Biochemist: This site on the Stage 0 sporulation protein A homolog from Butyrivibrio mixes greasy side chains with charged groups and exposed backbone. How does a binder cover the first without stranding the others away from water?

The target sequence is MDIGTFNIAICDDDRELHNEIIGLCNSFFIDKKVNYKVYSYYSGEEIIKETDRHIDLVFLDIEMGGIDGLSVMERLEKMPNVLNIVFVSSHHEFAGDAYGYKTLGFIQKPIKETDFNSRIQKVYKRVISDALVVFSDNCGDYHLRKSDIIYLKADSNYCDIHTIQKTIVTSYTLKKCESILGGMPFLRVHRSYLINVNKISNLSGAYINLITKESIPIGKSYKDTALRSYRQYLYEGMSV

The starting minibinder is MSMDLEQGRRNMEELGFTEEEKAKLIASYSRAFGLSEEEAEEFLLFIIHNSMDDVREAFRAFQAARRQ

The predicted pose of the binder on its target:
Amino acid sequence: MDIGTFNIAICDDDRELHNEIIGLCNSFFIDKKVNYKVYSYYSGEEIIKETDRHIDLVFLDIEMGGIDGLSVMERLEKMPNVLNIVFVSSHHEFAGDAYGYKTLGFIQKPIKETDFNSRIQKVYKRVISDALVVFSDNCGDYHLRKSDIIYLKADSNYCDIHTIQKTIVTSYTLKKCESILGGMPFLRVHRSYLINVNKISNLSGAYINLITKESIPIGKSYKDTALRSYRQYLYEGMSV
Amino acid sequence: MSMDLEQGRRNMEELGFTEEEKAKLIASYSRAFGLSEEEAEEFLLFIIHNSMDDVREAFRAFQAARRQ
Repeated sequence: MDIGTFNIAICDDDRELHNEIIGLCNSFFIDKKVNYKVYSYYSGEEIIKETDRHIDLVFLDIEMGGIDGLSVMERLEKMPNVLNIVFVSSHHEFAGDAYGYKTLGFIQKPIKETDFNSRIQKVYKRVISDALVVFSDNCGDYHLRKSDIIYLKADSNYCDIHTIQKTIVTSYTLKKCESILGGMPFLRVHRSYLINVNKISNLSGAYINLITKESIPIGKSYKDTALRSYRQYLYEGMSV
Repeated sequence: MSMDLEQGRRNMEELGFTEEEKAKLIASYSRAFGLSEEEAEEFLLFIIHNSMDDVREAFRAFQAARRQ
């Protein structure tokens, strides 16, 4: 599976911490099939000026000198180019009241590798569900975010990839597309349909209704396995 | 986000959630978000109906939907 670049920002005035986190990122990603890049910001003022770069994860020191790290966090919560925040703190007791919607937790200094790996694994798992994939056929490469894909439909000798903007036609079979997409959140529900479960509005008997108001039939031989897989996916996401 | 809790109940039944699973989730939401058991059940049904995969995002959406 080919996904886009996982962009990490570090916002901390301690340059040694940047080197440490870069090293921990290198160790975590060495066996992953994902490109990643780390961007260093040495003050809150620097990172809040970054309005153009897509940032999947910020490691934010709330104890920086200068402007208050909580003020930086509040600004980052409003920036559409920043998706997830993990705090880095010397003080465990700080965490409860600081959390915004994008906040996934904190890492206590000094950083333990096991704690770092646990936190970044959660973000990595979330990013996989919104990763870029490449479909390469005779006409070229089609770069799609998984979150933009609504469902795929086998149609004669081709596969239609229905996205939020347009339908893309590929010469790949639905089975090949399923392999490229790599499983959840993509679920085979019919011999002709692979759906993104994050685009389901509701279930209705033998049909799945999508947020686009389209109805997708559930194949009889697929129903039990598909519903069981979907329940497991939901249950995992519902855990506090 | 929709507050159609009856559809949420039907979806939970079709998906085969056990009473033990429901009870554990309800208890955890009561503790984590300060919800009554009735409110936590409504939140669970809200999550299921809207096919949400992140509980903290879901809670913010739930609070917004309740204000409507």

Structural biologist: It has to match them locally. Every structure and binding effect I describe is computed by a prediction model, not measured in a laboratory. The binder has 68 residues, so any higher number belongs to the target.

Biochemist: Assume L15D, Y29L, L44V and R60Y are introduced. Is binding predicted to drop?

Structural biologist: Yes, it's predicted to drop sharply. The binder's Leu15 nestles among target Leu203, Leu227, Tyr230 and Arg231, where burying a carboxylate is probably costly. Tyr29 and Leu44 both contact target Met238, so those changes may hurt too. The variant has no reliable pose to inspect, and the start remains the working design.

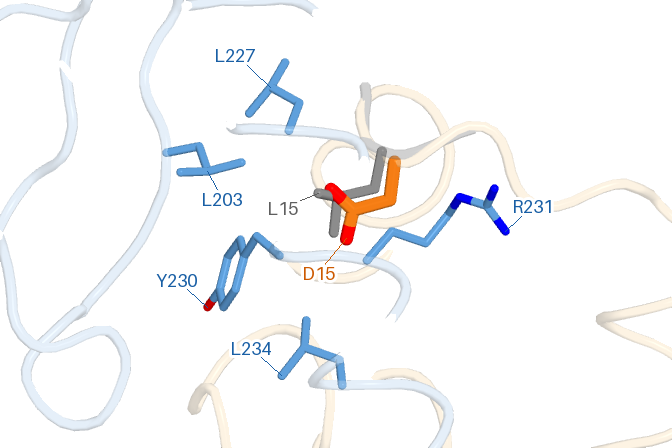
L15D is laid onto the earlier pose, with the old side chain gray, the new one orange, and target residues including Leu203, Leu227 and Tyr230 blue. The close-ups each come from a single predicted structure, whose polar contacts are dashed; the description keeps to bonds found in a majority of the models.

Biochemist: Which direction does binding move with L15F and L25Y?

Structural biologist: Downward, in the prediction. Both leucines give way to bulkier rings, and Leu25 already rests against target Tyr235 and Met238. Crowding is plausible, but the variant's placement is too uncertain to say where.

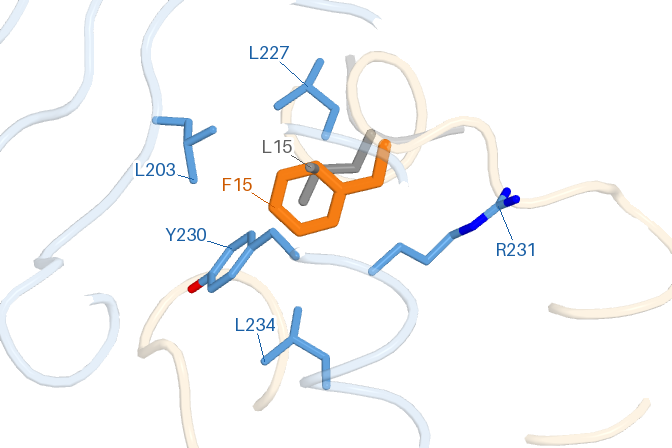
L15F is shown with target Leu203, Leu227 and Tyr230.

Biochemist: Could L15D with R60I cost the binder some grip?

Structural biologist: Yes, the modelled grip loosens greatly, and no dependable pose emerges. Arg60 only grazes target Tyr101, whereas Leu15 is well embedded. Aspartate features in both large losses, making it my suspect, though neither round isolates it.

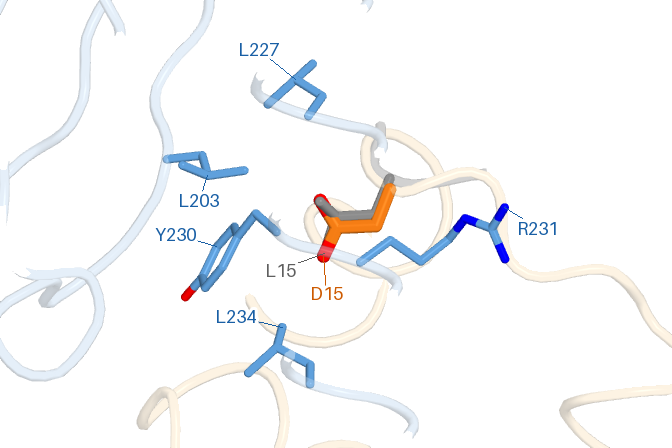
L15D is overlaid on the earlier pose beside target Leu203, Tyr230 and Arg231.

Biochemist: In your view, do L15F and D53I push affinity up or down?

Structural biologist: Neither, it seems: predicted affinity is about level, and we keep the start. Phe15 retains target Leu203, Tyr230 and its backbone hydrogen bond to Arg231, while trading Leu227 for Leu234. Ile53 gives up the aspartate's hydrogen bond to Tyr233 and meets Asn198. A ring can therefore fit at 15, at least in this pairing, which turns suspicion toward the earlier L25Y.

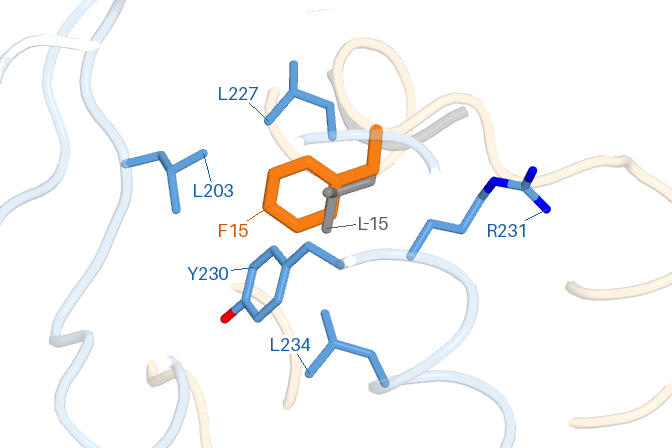
L15F appears among target Leu203, Tyr230 and Leu234.

Biochemist: Say what E21K and I47L do to the interaction.

Structural biologist: They're predicted to loosen it. Glu21 forms a salt bridge with target Arg231, and lysine would put like charges together. Ile47 touches Met238, but without a trustworthy pose I can't tell what leucine does there.

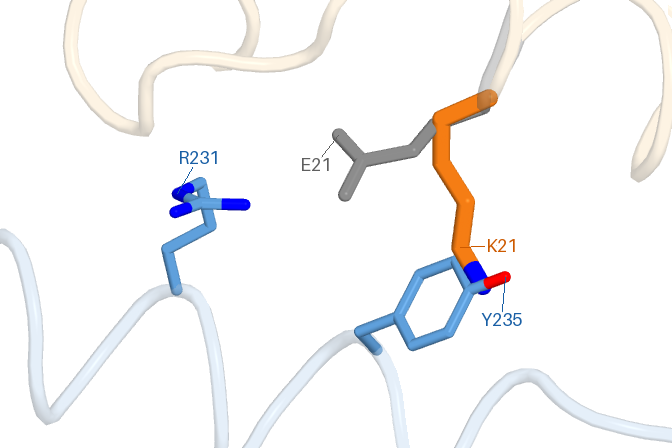
E21K is laid onto the earlier pose near target Arg231 and Tyr235.

Biochemist: Suppose E14F and R56F go in. Does predicted binding drop?

Structural biologist: No, it's predicted to rise, and this becomes the working design. Glu14 only skims target Leu203, Gly205 and Leu227, while Phe14 lies against them. Arg56 has no lasting partner, while Phe56 reaches Tyr99 and Thr103. Both rings probably bury surface that the charged side chains leave wet.

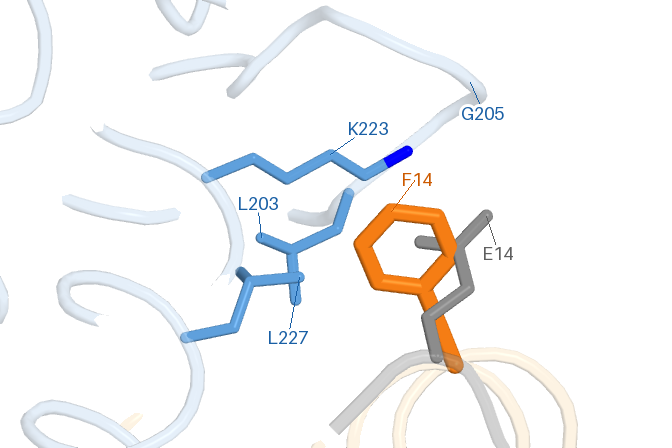
E14F is shown with target Leu203, Gly205, Lys223 and Leu227.

Biochemist: Which way does binding go with Y29F, F33D, S51R and R60Y?

Structural biologist: Downward, as computed. Phe29 lacks the hydroxyl that likely bonds to the backbone of target Met238, and Asp33 largely abandons the ring's contacts with Tyr99 and Val240. Arg51 meets Ile200 and Asn202 but forfeits serine's hydrogen bonds, while Tyr60 leaves Tyr101. Any of these could contribute.

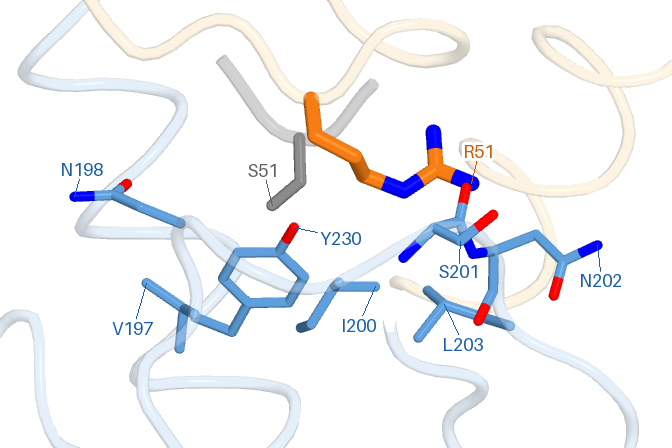
S51R appears beside target Val197, Ile200, Asn202 and Tyr230.

Biochemist: Might E21L, F33K, I48V and V55G weaken the hold?

Structural biologist: Yes, the predicted hold weakens severely, with no credible pose. Leu21 cannot keep the salt bridge to target Arg231. The other changes add charge or remove carbon where the working design covers Tyr99, Leu234, Met238 and Val240, and glycine may also destabilize its helix.

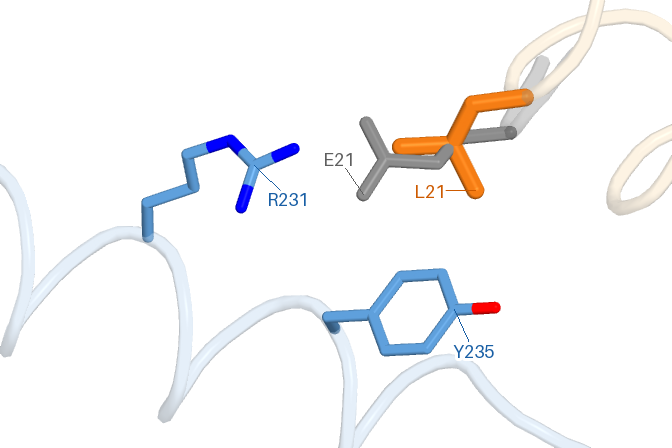
E21L is overlaid on the earlier pose with target Arg231 and Tyr235.

Biochemist: Would you expect I47L and V55P to raise or lower affinity?

Structural biologist: Raise it, by the prediction, and both carry forward. Pro55 keeps valine's contacts with target Met238 and Val240 but loses a backbone hydrogen bond to Gly237, and Leu47 hardly reaches Met238. That doesn't explain a gain. Proline may steady the start of the fourth helix; elsewhere, Phe14 picks up Ile218 and Lys223, and the Gly16 backbone bonds to Arg231.

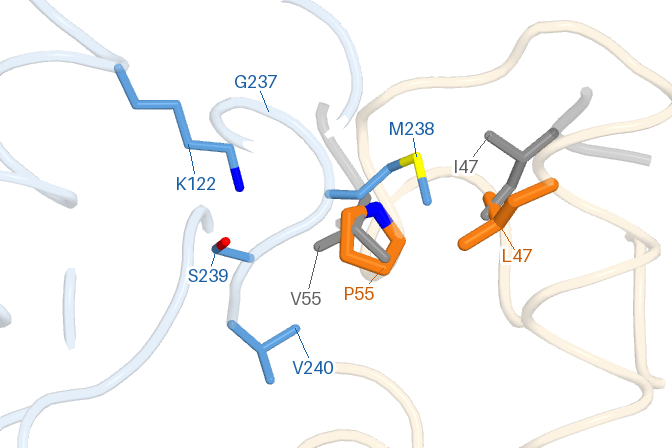
V55P and I47L are shown with target Gly237, Met238 and Val240.

Biochemist: Tell me what L47I and R60K do to the interaction.

Structural biologist: They loosen it greatly in the model. Ile47 regains contact with target Met238, but Lys60 merely rests on Tyr99, whereas Arg60 bonds to that residue's backbone and lies against Tyr101. Arginine's flat guanidinium may offer more than charge, though the pair is unseparated and the binder's Asn11 also loses Leu203.

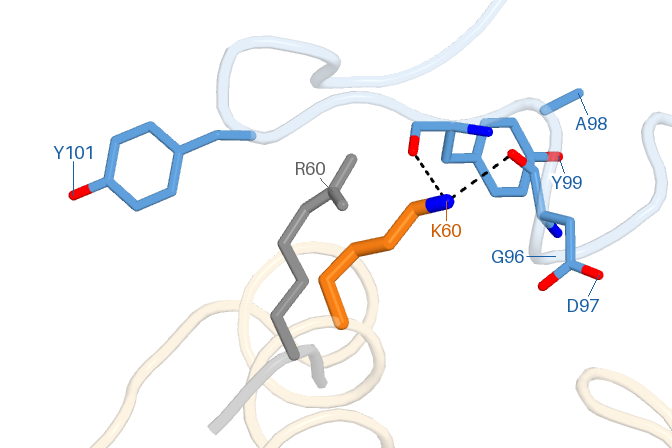
R60K appears near target Gly96, Tyr99 and Tyr101.

Biochemist: Assume Y29W, F33Y, S51H and D53V. Is binding predicted to fall?

Structural biologist: Yes, it's predicted to fall a long way, and the pose shifts. His51 gains a hydrogen bond to target Tyr230, but Val53 loses the backbone pairing with Met238, Trp29 leaves Val240, and Tyr33 leaves Tyr99. The larger side chains may force a poorer overall fit.

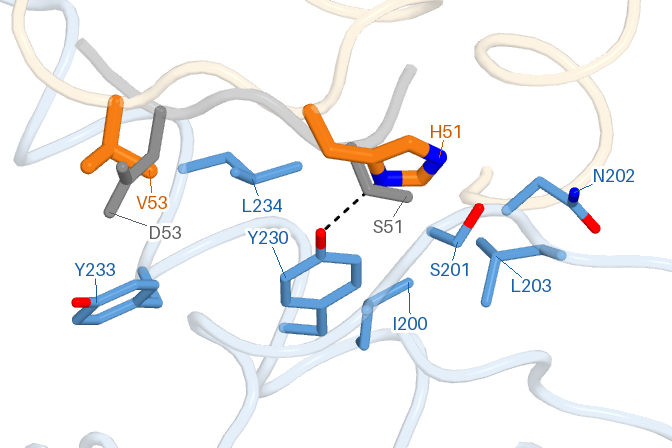
S51H and D53V are shown with target Ile200, Tyr230 and Tyr233.

Biochemist: Where does binding move with N11R, F14E, E21Q and F56Q?

Structural biologist: Downward, the model says. Phe56 by now spans target Tyr99, Thr103 through Phe106, and Val240, while Gln56 holds nothing steadily. Glu14 surrenders most of the other ring's contacts, and Gln21 loses the salt bridge. Arg11's new hydrogen bonds to Ser201 and Tyr230 apparently don't compensate.

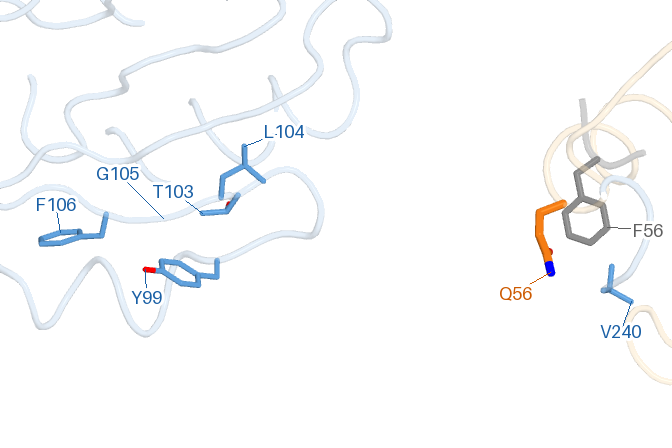
F56Q appears beside target Tyr99, Thr103, Leu104 and Val240.

Biochemist: Could F14Q and L25F cost some grip?

Structural biologist: Yes, the computed grip loosens. Gln14 bonds to the backbone of target Gly205 but lets go of Ile218 and Lys223, while Phe25 keeps leucine's partners. A hydrogen bond may be poor payment for a buried ring, although extra bulk at 25 could also hurt.

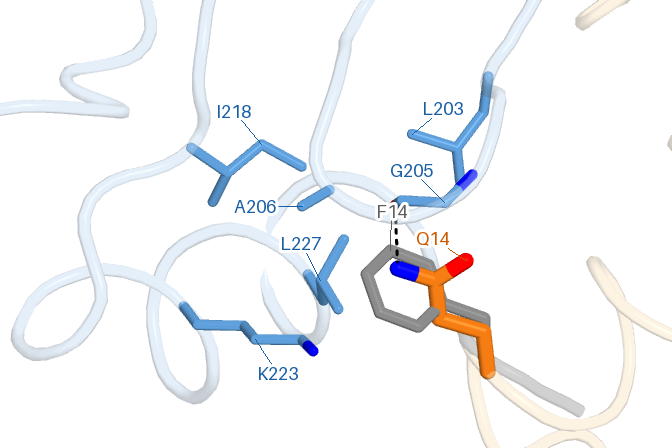
F14Q is shown with target Gly205, Ile218, Lys223 and Leu227.

Biochemist: What's your reading of S2K, Q7K, S51A and M52L: affinity up or down?

Structural biologist: Up, as predicted, giving a new working design. Ala51 adds target Ser201 to serine's contact with Ile200, and the binder's Leu44 and Leu47 settle onto Met238. Neither lysine has a steady partner, and Leu52 stays as peripheral as methionine, so the contacts only partly explain the gain.

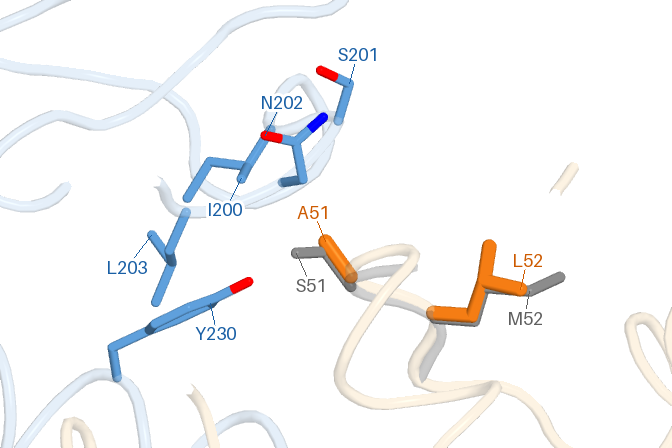
S51A and M52L appear with target Ile200, Ser201 and Tyr230.

Biochemist: Say what F14Y, L52Y, P55W and F59W do to the interaction.

Structural biologist: They're predicted to loosen it drastically. Tyr14 adds hydrogen bonds to target Gly205 and Lys223, but Trp55 loses Val240, Tyr52 only brushes Asn198, and Trp59 finds no stable contact. The binder shifts, separating Leu15 from Leu203, Gly16 from Arg231, and Phe17 from Met238. Added bulk may be prying it out of place.

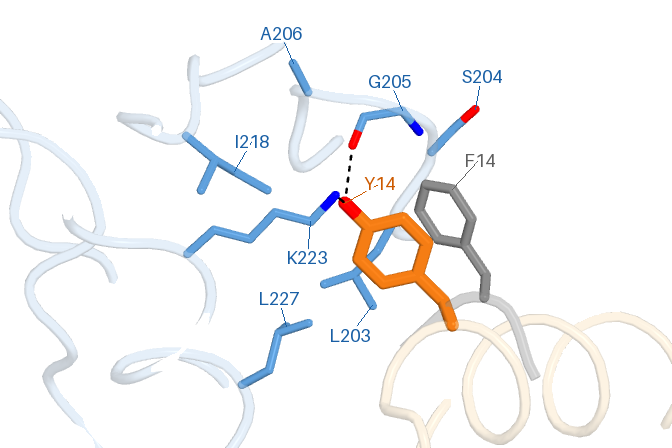
F14Y is shown with the old binder laid onto the new pose, near target Gly205, Lys223 and Leu227.

Biochemist: Which design comes out best overall?

Structural biologist: The one carrying S2K, Q7K, E14F, I47L, S51A, M52L, V55P and R56F. It's predicted to bind far better than the start, with a confidently modelled interface.

Its sequence is MKMDLEKGRRNMEFLGFTEEEKAKLIASYSRAFGLSEEEAEEFLLFLIHNALDDPFEAFRAFQAARRQ

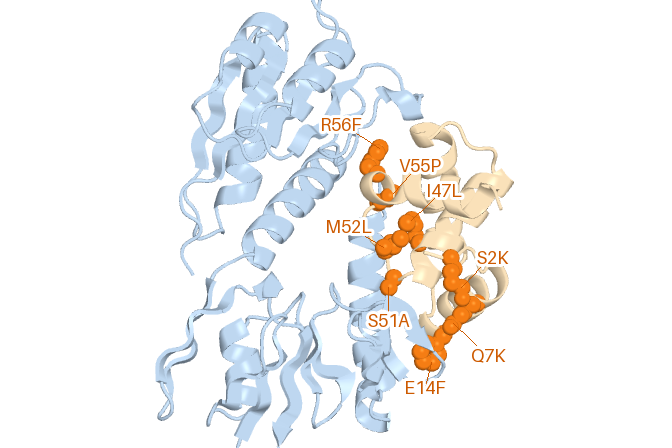
The final complex shows the target in pale blue and the binder in pale orange, with side chains that differ from the start as orange spheres.

Biochemist: So what does this target want from a binder?

Structural biologist: The predictions favor phenylalanine at binder position 14, against target Ile218, Lys223 and Leu227, and at 56, against Tyr99 and Thr103 through Gly105. They favor a hydrophobe at 15, and a nonpolar cradle for target Met238 built from Phe17, Leu25, Leu44, Leu47, Ile48 and Pro55. Polar groups work where they have specific partners: Glu21 and the backbone at 15 and 16 with Arg231, and Tyr29 and the Asp53 backbone with the backbone of Met238.

They also lean toward keeping Arg60 and a small residue at 51. They disfavor aspartate at 15, losing the acid at 21, flexible polar side chains at 14 and 56, and rings at 25 or 55. Because the changes come in groups, each of these preferences is an inference.